# Mutations in an antibody Fv modelled against a Polaribacter response regulator

## Sequences and site

Target, from a Polaribacter response regulator receiver domain-containing protein: MLQKKVKILLIENDEMEIFKFKRALSSKFSDFTIIFANNGKEALSILENCFPDIILLDLNMPDINGFDFLTNVKNLSQIKHIPIIVLTTSNNINDIKKCYKLGIAGYLLKSLNDEDYLIKINKIMKYWSVNDFIRK

Starting Fv: VH: QVQLVQSGAEVKKPGASVKVSCKASGYSLINILIHWVRQAPGQGLEWMGRINYSLGITKYAPRLQDRVTMTRDTSTSTVYMELSSLRSEDTAVYYCARSHVDRLSIDYWGQGTTVTVSS VL: DVVMTQSPLSLPVTLGQPASISCKSSQSLLLFLTIYLLNWFQQRPGQSPRRLIYEASKRASGVPDRFSGSGSGTDFTLKISRVEAEDVGVYYCMQSFQRPWTFGQGTRLEIK

Computed backbone of the complex, before any changes:
């Protein structure tokens, strides 16, 4: 089998959201590895020695908001190429504009119901599973 | 072996506060949630809240949120639960209990700490 | 809050006979069409609770296969196929679907 495993860094501090994401992936996709970070500071520490293929970021975190994380990553030449997909409850157009100005690869609203959540995660993962990544 | 070891029994007067400790050993505390659950004599179980050990972030049951505080000390691998403005109805066994951040189930329980509130 | 209602509250059983405990939730505990976030715990006299069942039907490690969980939507059942003396205690269901996590009232299992 020539399938490559895609490494995902999930930045999320809510245990229900972590559980939902893990179970949405495991139901359909065996080609992914998930690394968890509970905040942006922990994520930046992980990124010093681990290079995921994609990052999924929740903007709303108590200690470091997601905008601070985005700014830090875009100033670091070794990791600024990694695609970041925002998955958030914020519908604010100014938040969307700010994130895209910071170079995110996608902005997705968290779904209110389970079926819509599964569909969105399935679509994201299908797209990225056929992507080529910068790897060493 | 995973262990959650709690501090000893407490006797308190109404209006006082109590602080119960829960020391974790035998495993990494990264990605661990510590829950507090209490059981009044002859009664069922009441979830009080939880703390994310690594981050210190708490979520409390709404009924108790004005009186409960959970903290942790990373240097001693210990979590604390403090309940203020004690009433006789707070007499209970207080348990700490563990779950992993990516799982929605409690897998280990401490031995319990009896708190008695009497006038 | 999600209200969890157990029945019966007291369950006398003859050794070797089956036992069945019902738990009903005030709302669905269903996630992703197939996952029910319903847990069962056993508390033997003088001991801390221990997990028996998670996700409605999954048996925790070290739990004898005479314990089984079933149900869907809002209606859940814990069954003991052949009650043994060591099964005496109080049984609780708990939902982990929504904070605050809430328990049923408990079912006291006794040998008659």
């Amino acid at each position: 089998m020539l399938q490559k495993k895609v490494k995902i860094l999930l930045i999320e501090n809510d245990e229900m959201e972590i559980f939902k994401f893990k179970r949405a992936l495991s139901s359909k996709f065996s080609d992914f590895t998930i690394i968890f970070a509970n905040n942006g500071k922990e994520a930046l520490s992980i990124l010093e020695n681990c290079f995921p293929d994609i990052i999924l970021l929740d903007l709303n975190m108590p200690d470091i908001n997601g905008f601070d994380f985005l700014t830090n990553v875009k100033n670091l030449s070794q990791i600024k190429h990694i695609p970041i997909i925002v998955l958030t409850t914020s519908n604010n157009i100014n938040d969307i504009k700010k994130c895209y100005k910071l170079g995110i690869a996608g902005y997705l609203l968290k779904s209110l119901n389970d079926e819509d959540y599964l569909i969105k995660i399935n679509k994201i993962m299908k797209y990225w599973s056929v992507n080529d990544f910068i790897r060493k | 072996q995973v262990q959650l070891v709690q501090s000893g029994a407490e006797v308190k007067k109404p209006g006082a506060s109590v602080k119960v400790s829960c020391k974790a050993s035998g495993y990494s505390l990264i990605n661990i949630l510590i829950h507090w659950v209490r059981q009044a004599p002859g009664q069922g179980l009441e979830w009080m809240g939880r703390i994310n050990y690594s981050l210190g972030i708490t979520k409390y049951a709404p009924r108790l949120q004005d009186r409960v505080t959970m903290t942790r000390d990373t240097s001693t691998s210990t979590v604390y639960m403090e309940l203020s403005s004690l009433r006789s109805e707070d007499t209970a066994v207080y348990y700490c209990a563990r779950s992993h951040v990516d799982r929605l189930s409690i897998d280990y329980w401490g031995q319990g700490t009896t708190v008695t509130v009497s006038s | 809050d999600v209200v969890m209602t157990q029945s019966p509250l007291s369950l006398p059983v003859t050794l070797g006979q089956p036992a069945s405990i019902s738990c009903k939730s005030s709302q669905s505990l269903l996630l992703f069409l197939t996952i029910y976030l319903l847990n069962w715990f056993q508390q033997r006299p003088g001991q801390s609770p221990r997990r028996l069942i998670y996700e409605a039907s999954k048996r925790a490690s070290g739990v004898p296969d005479r314990f089984s969980g079933s149900g869907s939507g809002t209606d859940f059942t814990l069954k003991i196929s052949r009650v043994e003396a060591e099964d005496v205690g109080v049984y609780y269901c708990m939902q982990s679907f929504q904070r605050p996590w809430t328990f049923g009232q408990g079912t006291r299992l006794e040998i008659k």

Binder residues carry the prefix H: (heavy chain) or L: (light chain), and target residues have none. Numbering is sequential along each chain, not by an antibody scheme.

The site centred on a helical stretch where hydrophobic Met16, Ile18 and Phe19 lay between acidic Asp14 and Glu15 at one end and basic Lys20, Lys22 and Arg23 at the other. It extended to strand residue Phe36, loop residue Asn38 and a helix bearing Asp114, Tyr117 and Leu118. All structures and outcomes were computed from predicted complexes, and none was measured. Each step was compared with the baseline, the best design up to that point.

## Step 1: H:Asp102 to Ile and L:Ile35 to Glu

H:Asp102 in CDR-H3 formed a salt bridge with Lys22 and lay against Phe36, while L:Ile35 in CDR-L1 contacted Phe19 and Arg23. With Ile and Glu in their respective places, the design ranked far lower and was set aside. The complex could not be modelled reliably. Losing the salt bridge or placing a charge beside Phe19 could each have been costly, but their effects were not separated.

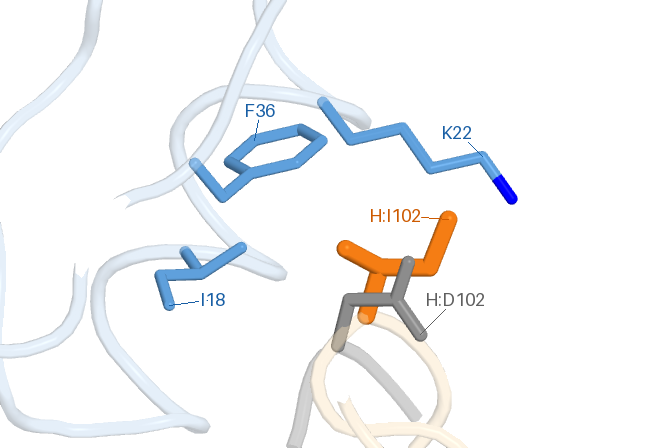
H:Asp102 to Ile, with the old side chain in gray, the new one in orange, and target residues Ile18, Lys22 and Phe36 in blue. Here and below, any dashes link polar atoms that lie close in one sampled model; a bond that most other predictions lack is treated as absent in the text.

## Step 2: H:Asp102 to Trp and L:Lys58 to Asp

Trp replaced H:Asp102, the partner of Lys22, and Asp replaced L:Lys58 in CDR-L2, whose positive charge sat near Arg23. The calculation strongly disfavored the pair, and the starting design remained the baseline. No dependable binding geometry emerged. An acid near Arg23 should in principle be favorable, so suspicion fell on the bulky, uncharged Trp, although it was not tested alone.

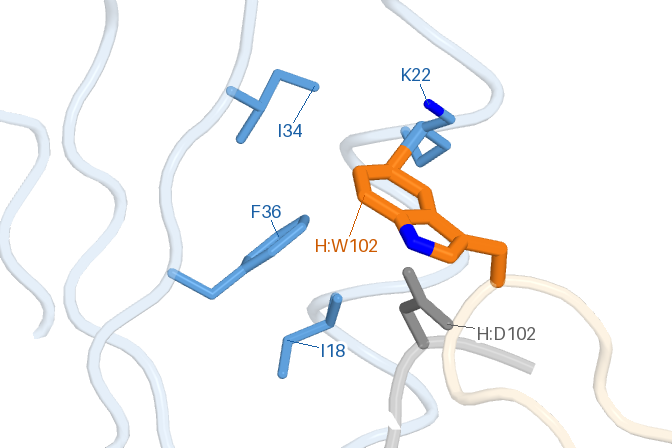
H:Asp102 to Trp, shown with Ile18, Lys22, Ile34 and Phe36.

## Step 3: L:Phe32 to Leu

L:Phe32 in CDR-L1 bridged two helices, touching Lys20, Arg23 and Ala24 on one and Asp114, Tyr117 and Leu118 on the other, with a backbone hydrogen bond to Asp114. The modelled interface improved greatly with Leu, which entered the baseline. Leu kept the hydrogen bond and all these neighbours except Ala24, and the adjacent L:Leu33 gained contact with Leu118. The smaller aliphatic side chain probably fitted between the helices better than a rigid ring, letting the loop settle.

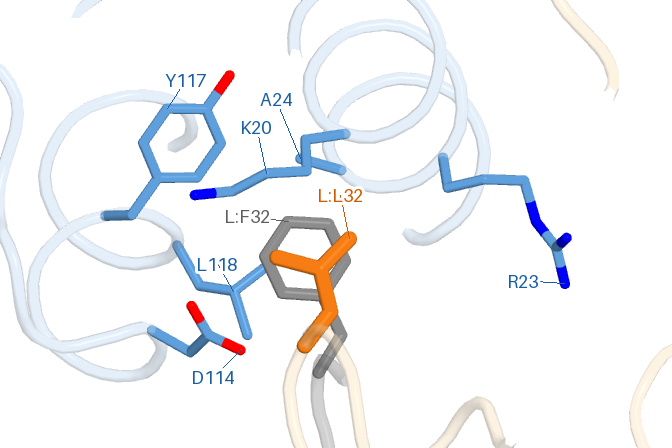
L:Phe32 to Leu, shown with Lys20, Arg23, Ala24, Asp114, Tyr117 and Leu118.

## Step 4: L:Ile35 to Tyr

L:Ile35 rested against both Phe19 and Arg23. The Tyr variant ranked lower and was not kept. Tyr retained Arg23 but lost Phe19. Arg23 gained a backbone hydrogen bond with H:Asp102 and was no longer close to L:Lys58, but now lay near another positive residue, H:Arg103. The lost hydrophobic contact with Phe19 may have outweighed any benefit from this rearrangement.

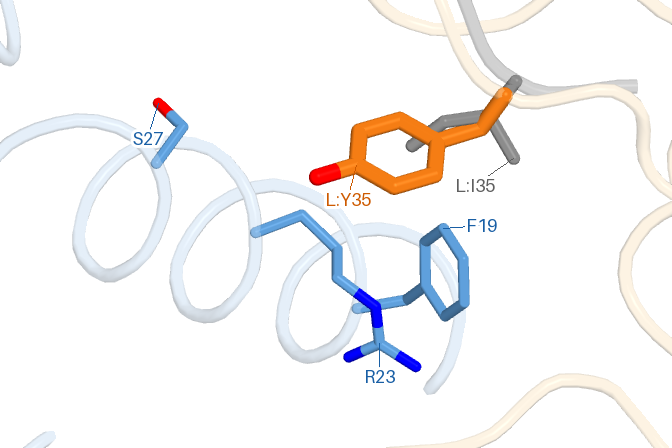
L:Ile35 to Tyr, shown with Phe19, Arg23 and Ser27.

## Step 5: H:Leu55 to Phe

H:Leu55 in CDR-H2 lay against Asn38. Substituting Phe left the ranking essentially unchanged, and the baseline kept Leu. The ring reached Glu42 as well as Asn38, but extra hydrophobic surface presumably offered little to two polar side chains.

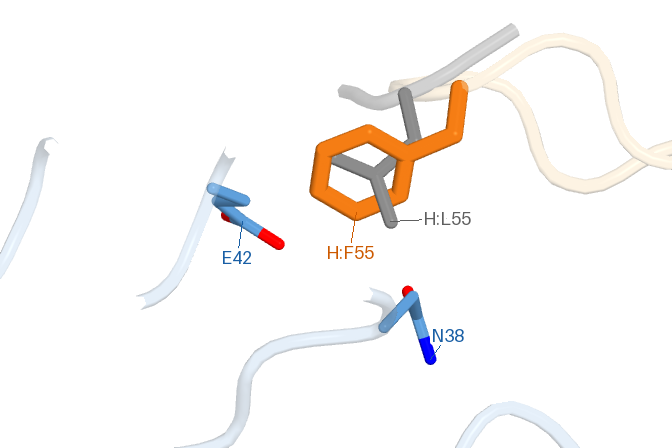
H:Leu55 to Phe, shown with Asn38 and Glu42.

## Step 6: H:Leu104 to Pro and L:Leu33 to Pro

H:Leu104 in CDR-H3 covered Glu15, Met16 and Phe19, and L:Leu33 in CDR-L1 met Glu115 and Leu118. With Pro at both positions, the modelled interface deteriorated sharply, and the variant was dropped. The placement of the Fv became uncertain. Pro restricts the backbone and lacks the reach of Leu, so either mutation could have distorted its loop while removing hydrophobic contact.

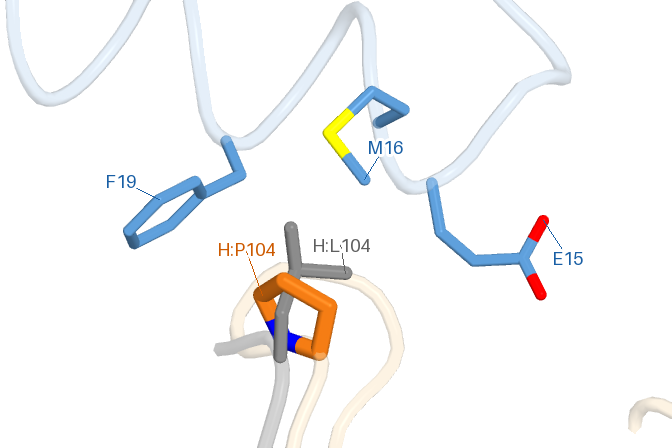
H:Leu104 to Pro, shown with Glu15, Met16 and Phe19.

## Step 7: H:Tyr53 to Phe

H:Tyr53 in CDR-H2 had no consistent contact with the target. The Phe variant ranked about level with the baseline and was not adopted. Phe likewise found no regular partner, suggesting that the hydroxyl group contributed little to the interface.

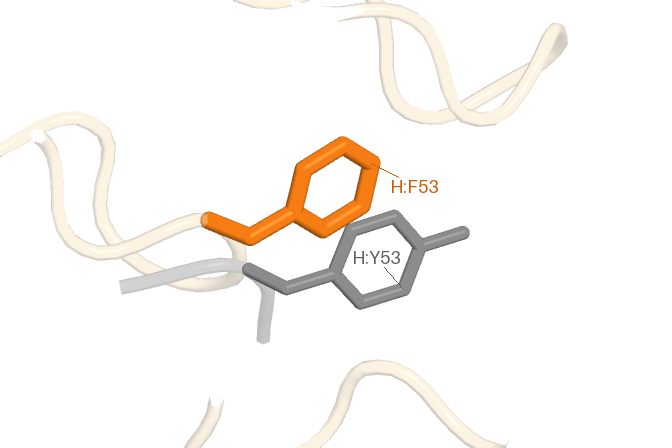
H:Tyr53 to Phe, with no target residue near enough to be drawn.

## Step 8: L:Leu30 to Lys and L:Leu32 to Val

In CDR-L1, L:Leu30 only grazed Asp114, whereas L:Leu32 sat between the two helices. Changing them to Lys and Val, respectively, was heavily disfavored, so both leucines stayed. The prediction was too uncertain to assign contacts. Val, shorter and branched close to the backbone, may have failed to span the helices, but a contribution from Lys could not be excluded.

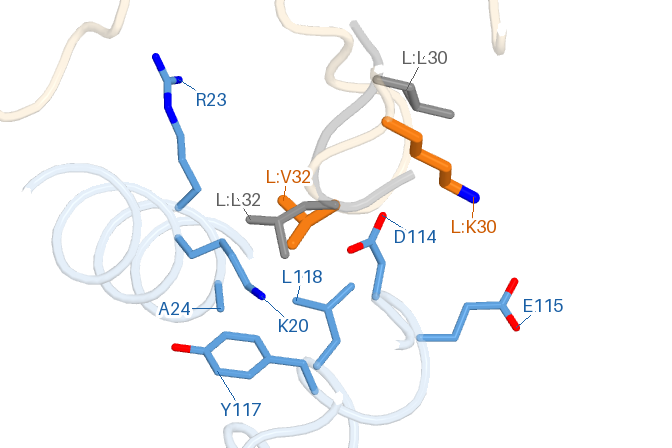
L:Leu32 to Val and L:Leu30 to Lys, shown with Lys20, Arg23, Ala24, Asp114, Glu115, Tyr117 and Leu118.

## Step 9: H:Ile57 to His

H:Ile57 in CDR-H2 made marginal contact with Asp63. The calculation was largely indifferent to His, and the baseline stood. His brushed Pro62 instead, and trading one peripheral contact for another apparently mattered little.

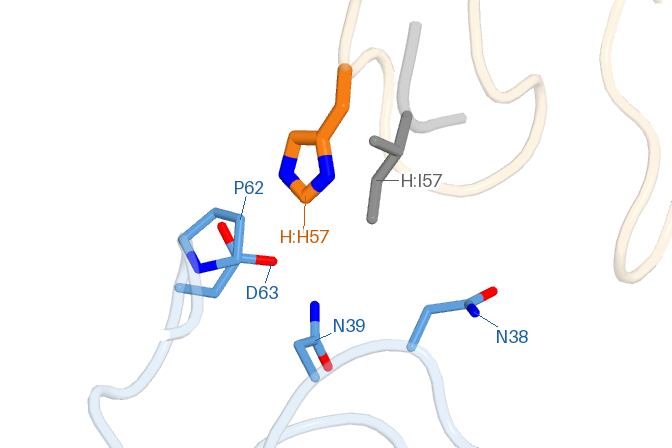
H:Ile57 to His, shown with Asn38, Asn39, Pro62 and Asp63.

## Step 10: H:Asp102 to Glu

H:Asp102 lay against Lys22 and Phe36 and paired with the charge of Lys22. Glu ranked about the same, so Asp was retained. The longer acid preserved both contacts and the salt bridge. Taken with steps 1 and 2, this suggested that charge mattered more than exact length, although those steps each included a second mutation.

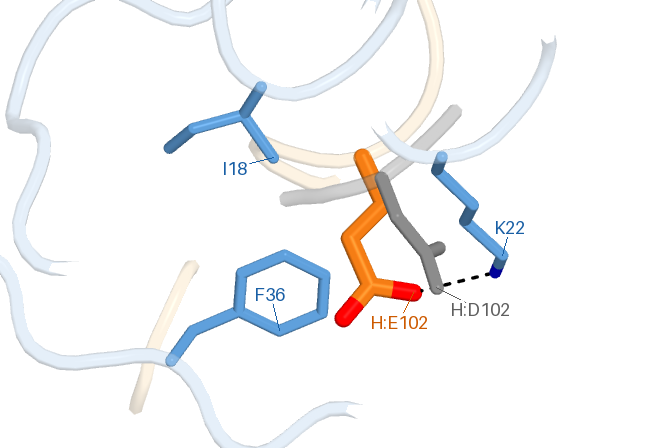
H:Asp102 to Glu, shown with Ile18, Lys22 and Phe36.

## Step 11: H:Arg103 to Glu

H:Arg103 in CDR-H3 held a positive charge close to Lys22. Reversing it with Glu had no appreciable effect on the ranking and was not carried forward. Glu lightly touched Phe19 and formed no salt bridge with Lys22, while H:Leu55 gained contact with Asn39. The original repulsion may have been weak, perhaps because it was screened by solvent.

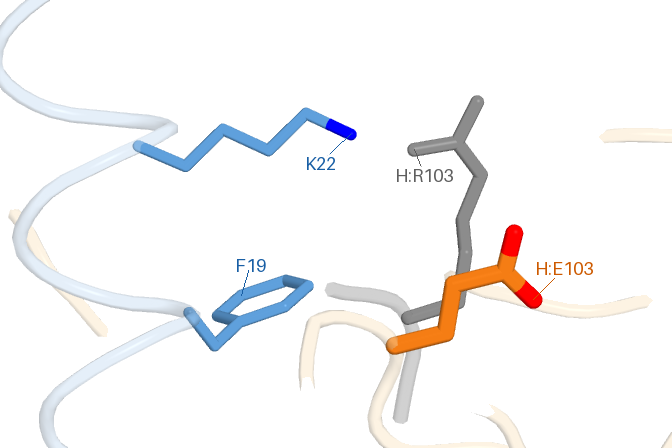
H:Arg103 to Glu, shown with Phe19 and Lys22.

## Step 12: L:Leu32 to His

L:Leu32 was surrounded by Lys20, Arg23, Asp114, Tyr117 and Leu118. The His variant ranked far below the baseline and was discarded. It yielded no trustworthy model of the complex. A polar ring was probably ill suited to a surface formed by Tyr117, Leu118 and the aliphatic stems of Lys20 and Arg23, consistent with the advantage of Leu over aromatic Phe.

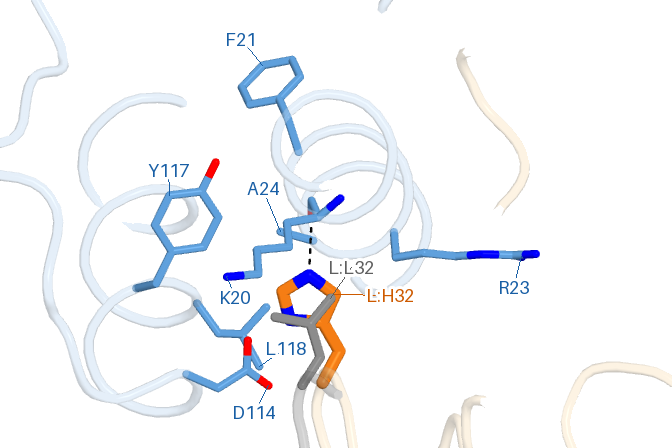
L:Leu32 to His, shown with Lys20, Phe21, Arg23, Ala24, Asp114, Tyr117 and Leu118.

## Step 13: H:Ile57 to Asp and L:Leu31 to Val

H:Ile57 skimmed Asp63, and L:Leu31 in CDR-L1 contacted Met16, Phe19 and Lys20. Replacing them with Asp and Val, respectively, was favored by the calculation, and both mutations joined the baseline. H:Asp57 had no persistent target contact, and L:Val31 kept the same partners as Leu. The contacts therefore did not explain the gain, and neither mutation could be credited alone.

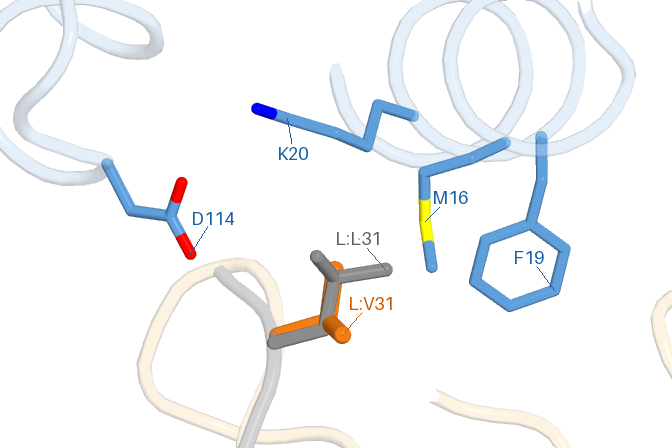
L:Leu31 to Val, shown with Met16, Phe19, Lys20 and Asp114.

## Step 14: H:Leu104 to Met

H:Leu104 sat over Glu15, Met16 and Phe19. With Met, the modelled interface neither improved nor deteriorated noticeably, and Leu remained. Met reached the same residues, suggesting that either of these similarly sized hydrophobic side chains could cover the patch.

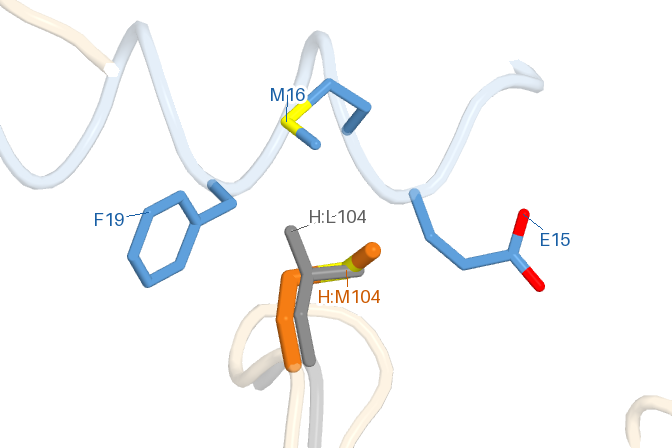
H:Leu104 to Met, shown with Glu15, Met16 and Phe19.

## Step 15: H:Leu55 to Ser

In the current baseline, H:Leu55 contacted Asn38 and Glu42. The Ser variant ranked higher and became the baseline. Ser stayed against Asn38 and formed a hydrogen bond with it. Elsewhere, H:Asn31 and H:Val101 gained contact with Phe36, and L:Leu32 lost a contact with Ala24 that was present in the preceding baseline. Since Phe had brought no benefit here, a small polar residue probably suited Asn38 better than hydrophobic bulk, and may have let the heavy chain approach Phe36.

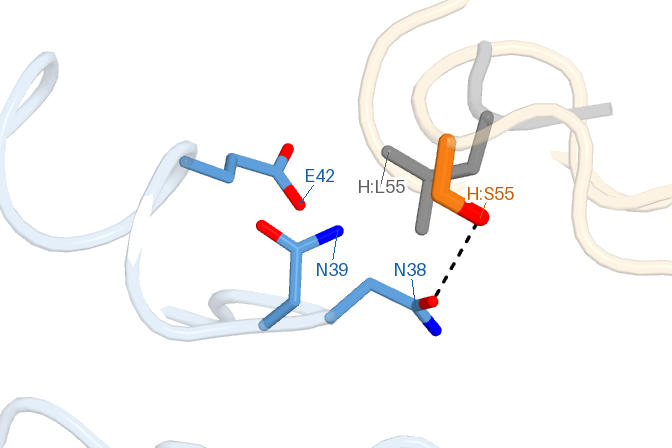
H:Leu55 to Ser, shown with Asn38, Asn39 and Glu42.

## Final design

The best design combined L:Phe32 to Leu, L:Leu31 to Val, H:Ile57 to Asp and H:Leu55 to Ser. It ranked far higher than the starting Fv, and its interface was predicted with confidence.

Final Fv: VH: QVQLVQSGAEVKKPGASVKVSCKASGYSLINILIHWVRQAPGQGLEWMGRINYSSGDTKYAPRLQDRVTMTRDTSTSTVYMELSSLRSEDTAVYYCARSHVDRLSIDYWGQGTTVTVSS VL: DVVMTQSPLSLPVTLGQPASISCKSSQSLLVLLTIYLLNWFQQRPGQSPRRLIYEASKRASGVPDRFSGSGSGTDFTLKISRVEAEDVGVYYCMQSFQRPWTFGQGTRLEIK

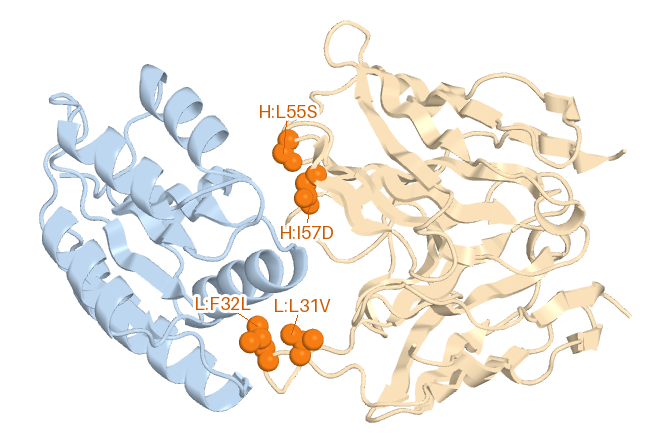
The final complex, with the target in pale blue, the binder in pale orange and the side chains that differ from the start as orange spheres.

## What the predictions favored against this target

The predictions favored aliphatic side chains of moderate size across the helices. The clearest preference was for Leu at L:32, between the Lys20 and Tyr117 helices, with L:Leu33 alongside on Leu118. L:Val31, L:Ile35, L:Leu37 and Leu or Met at H:104 covered the patch around Met16 and Phe19.

Around this core, the favored designs matched the target's polar groups, with Asp or Glu at H:102 for Lys22 and a small hydrogen-bonding Ser at H:55 for Asn38. Salt bridges from H:Arg50 to Glu15, L:Arg99 to Asp14 and Glu15, and L:Glu55 to Arg23 appeared in both the starting and final models but were never tested by mutation. The single substitutions at H:53, H:57 and H:103 made little difference.

The calculations argued against rings at L:32, especially His, and against Tyr at L:35. On the weaker evidence of paired mutations, they also cautioned against removing the acid at H:102, placing Glu at L:35, shortening L:32 to Val, and introducing Pro at H:104 or L:33.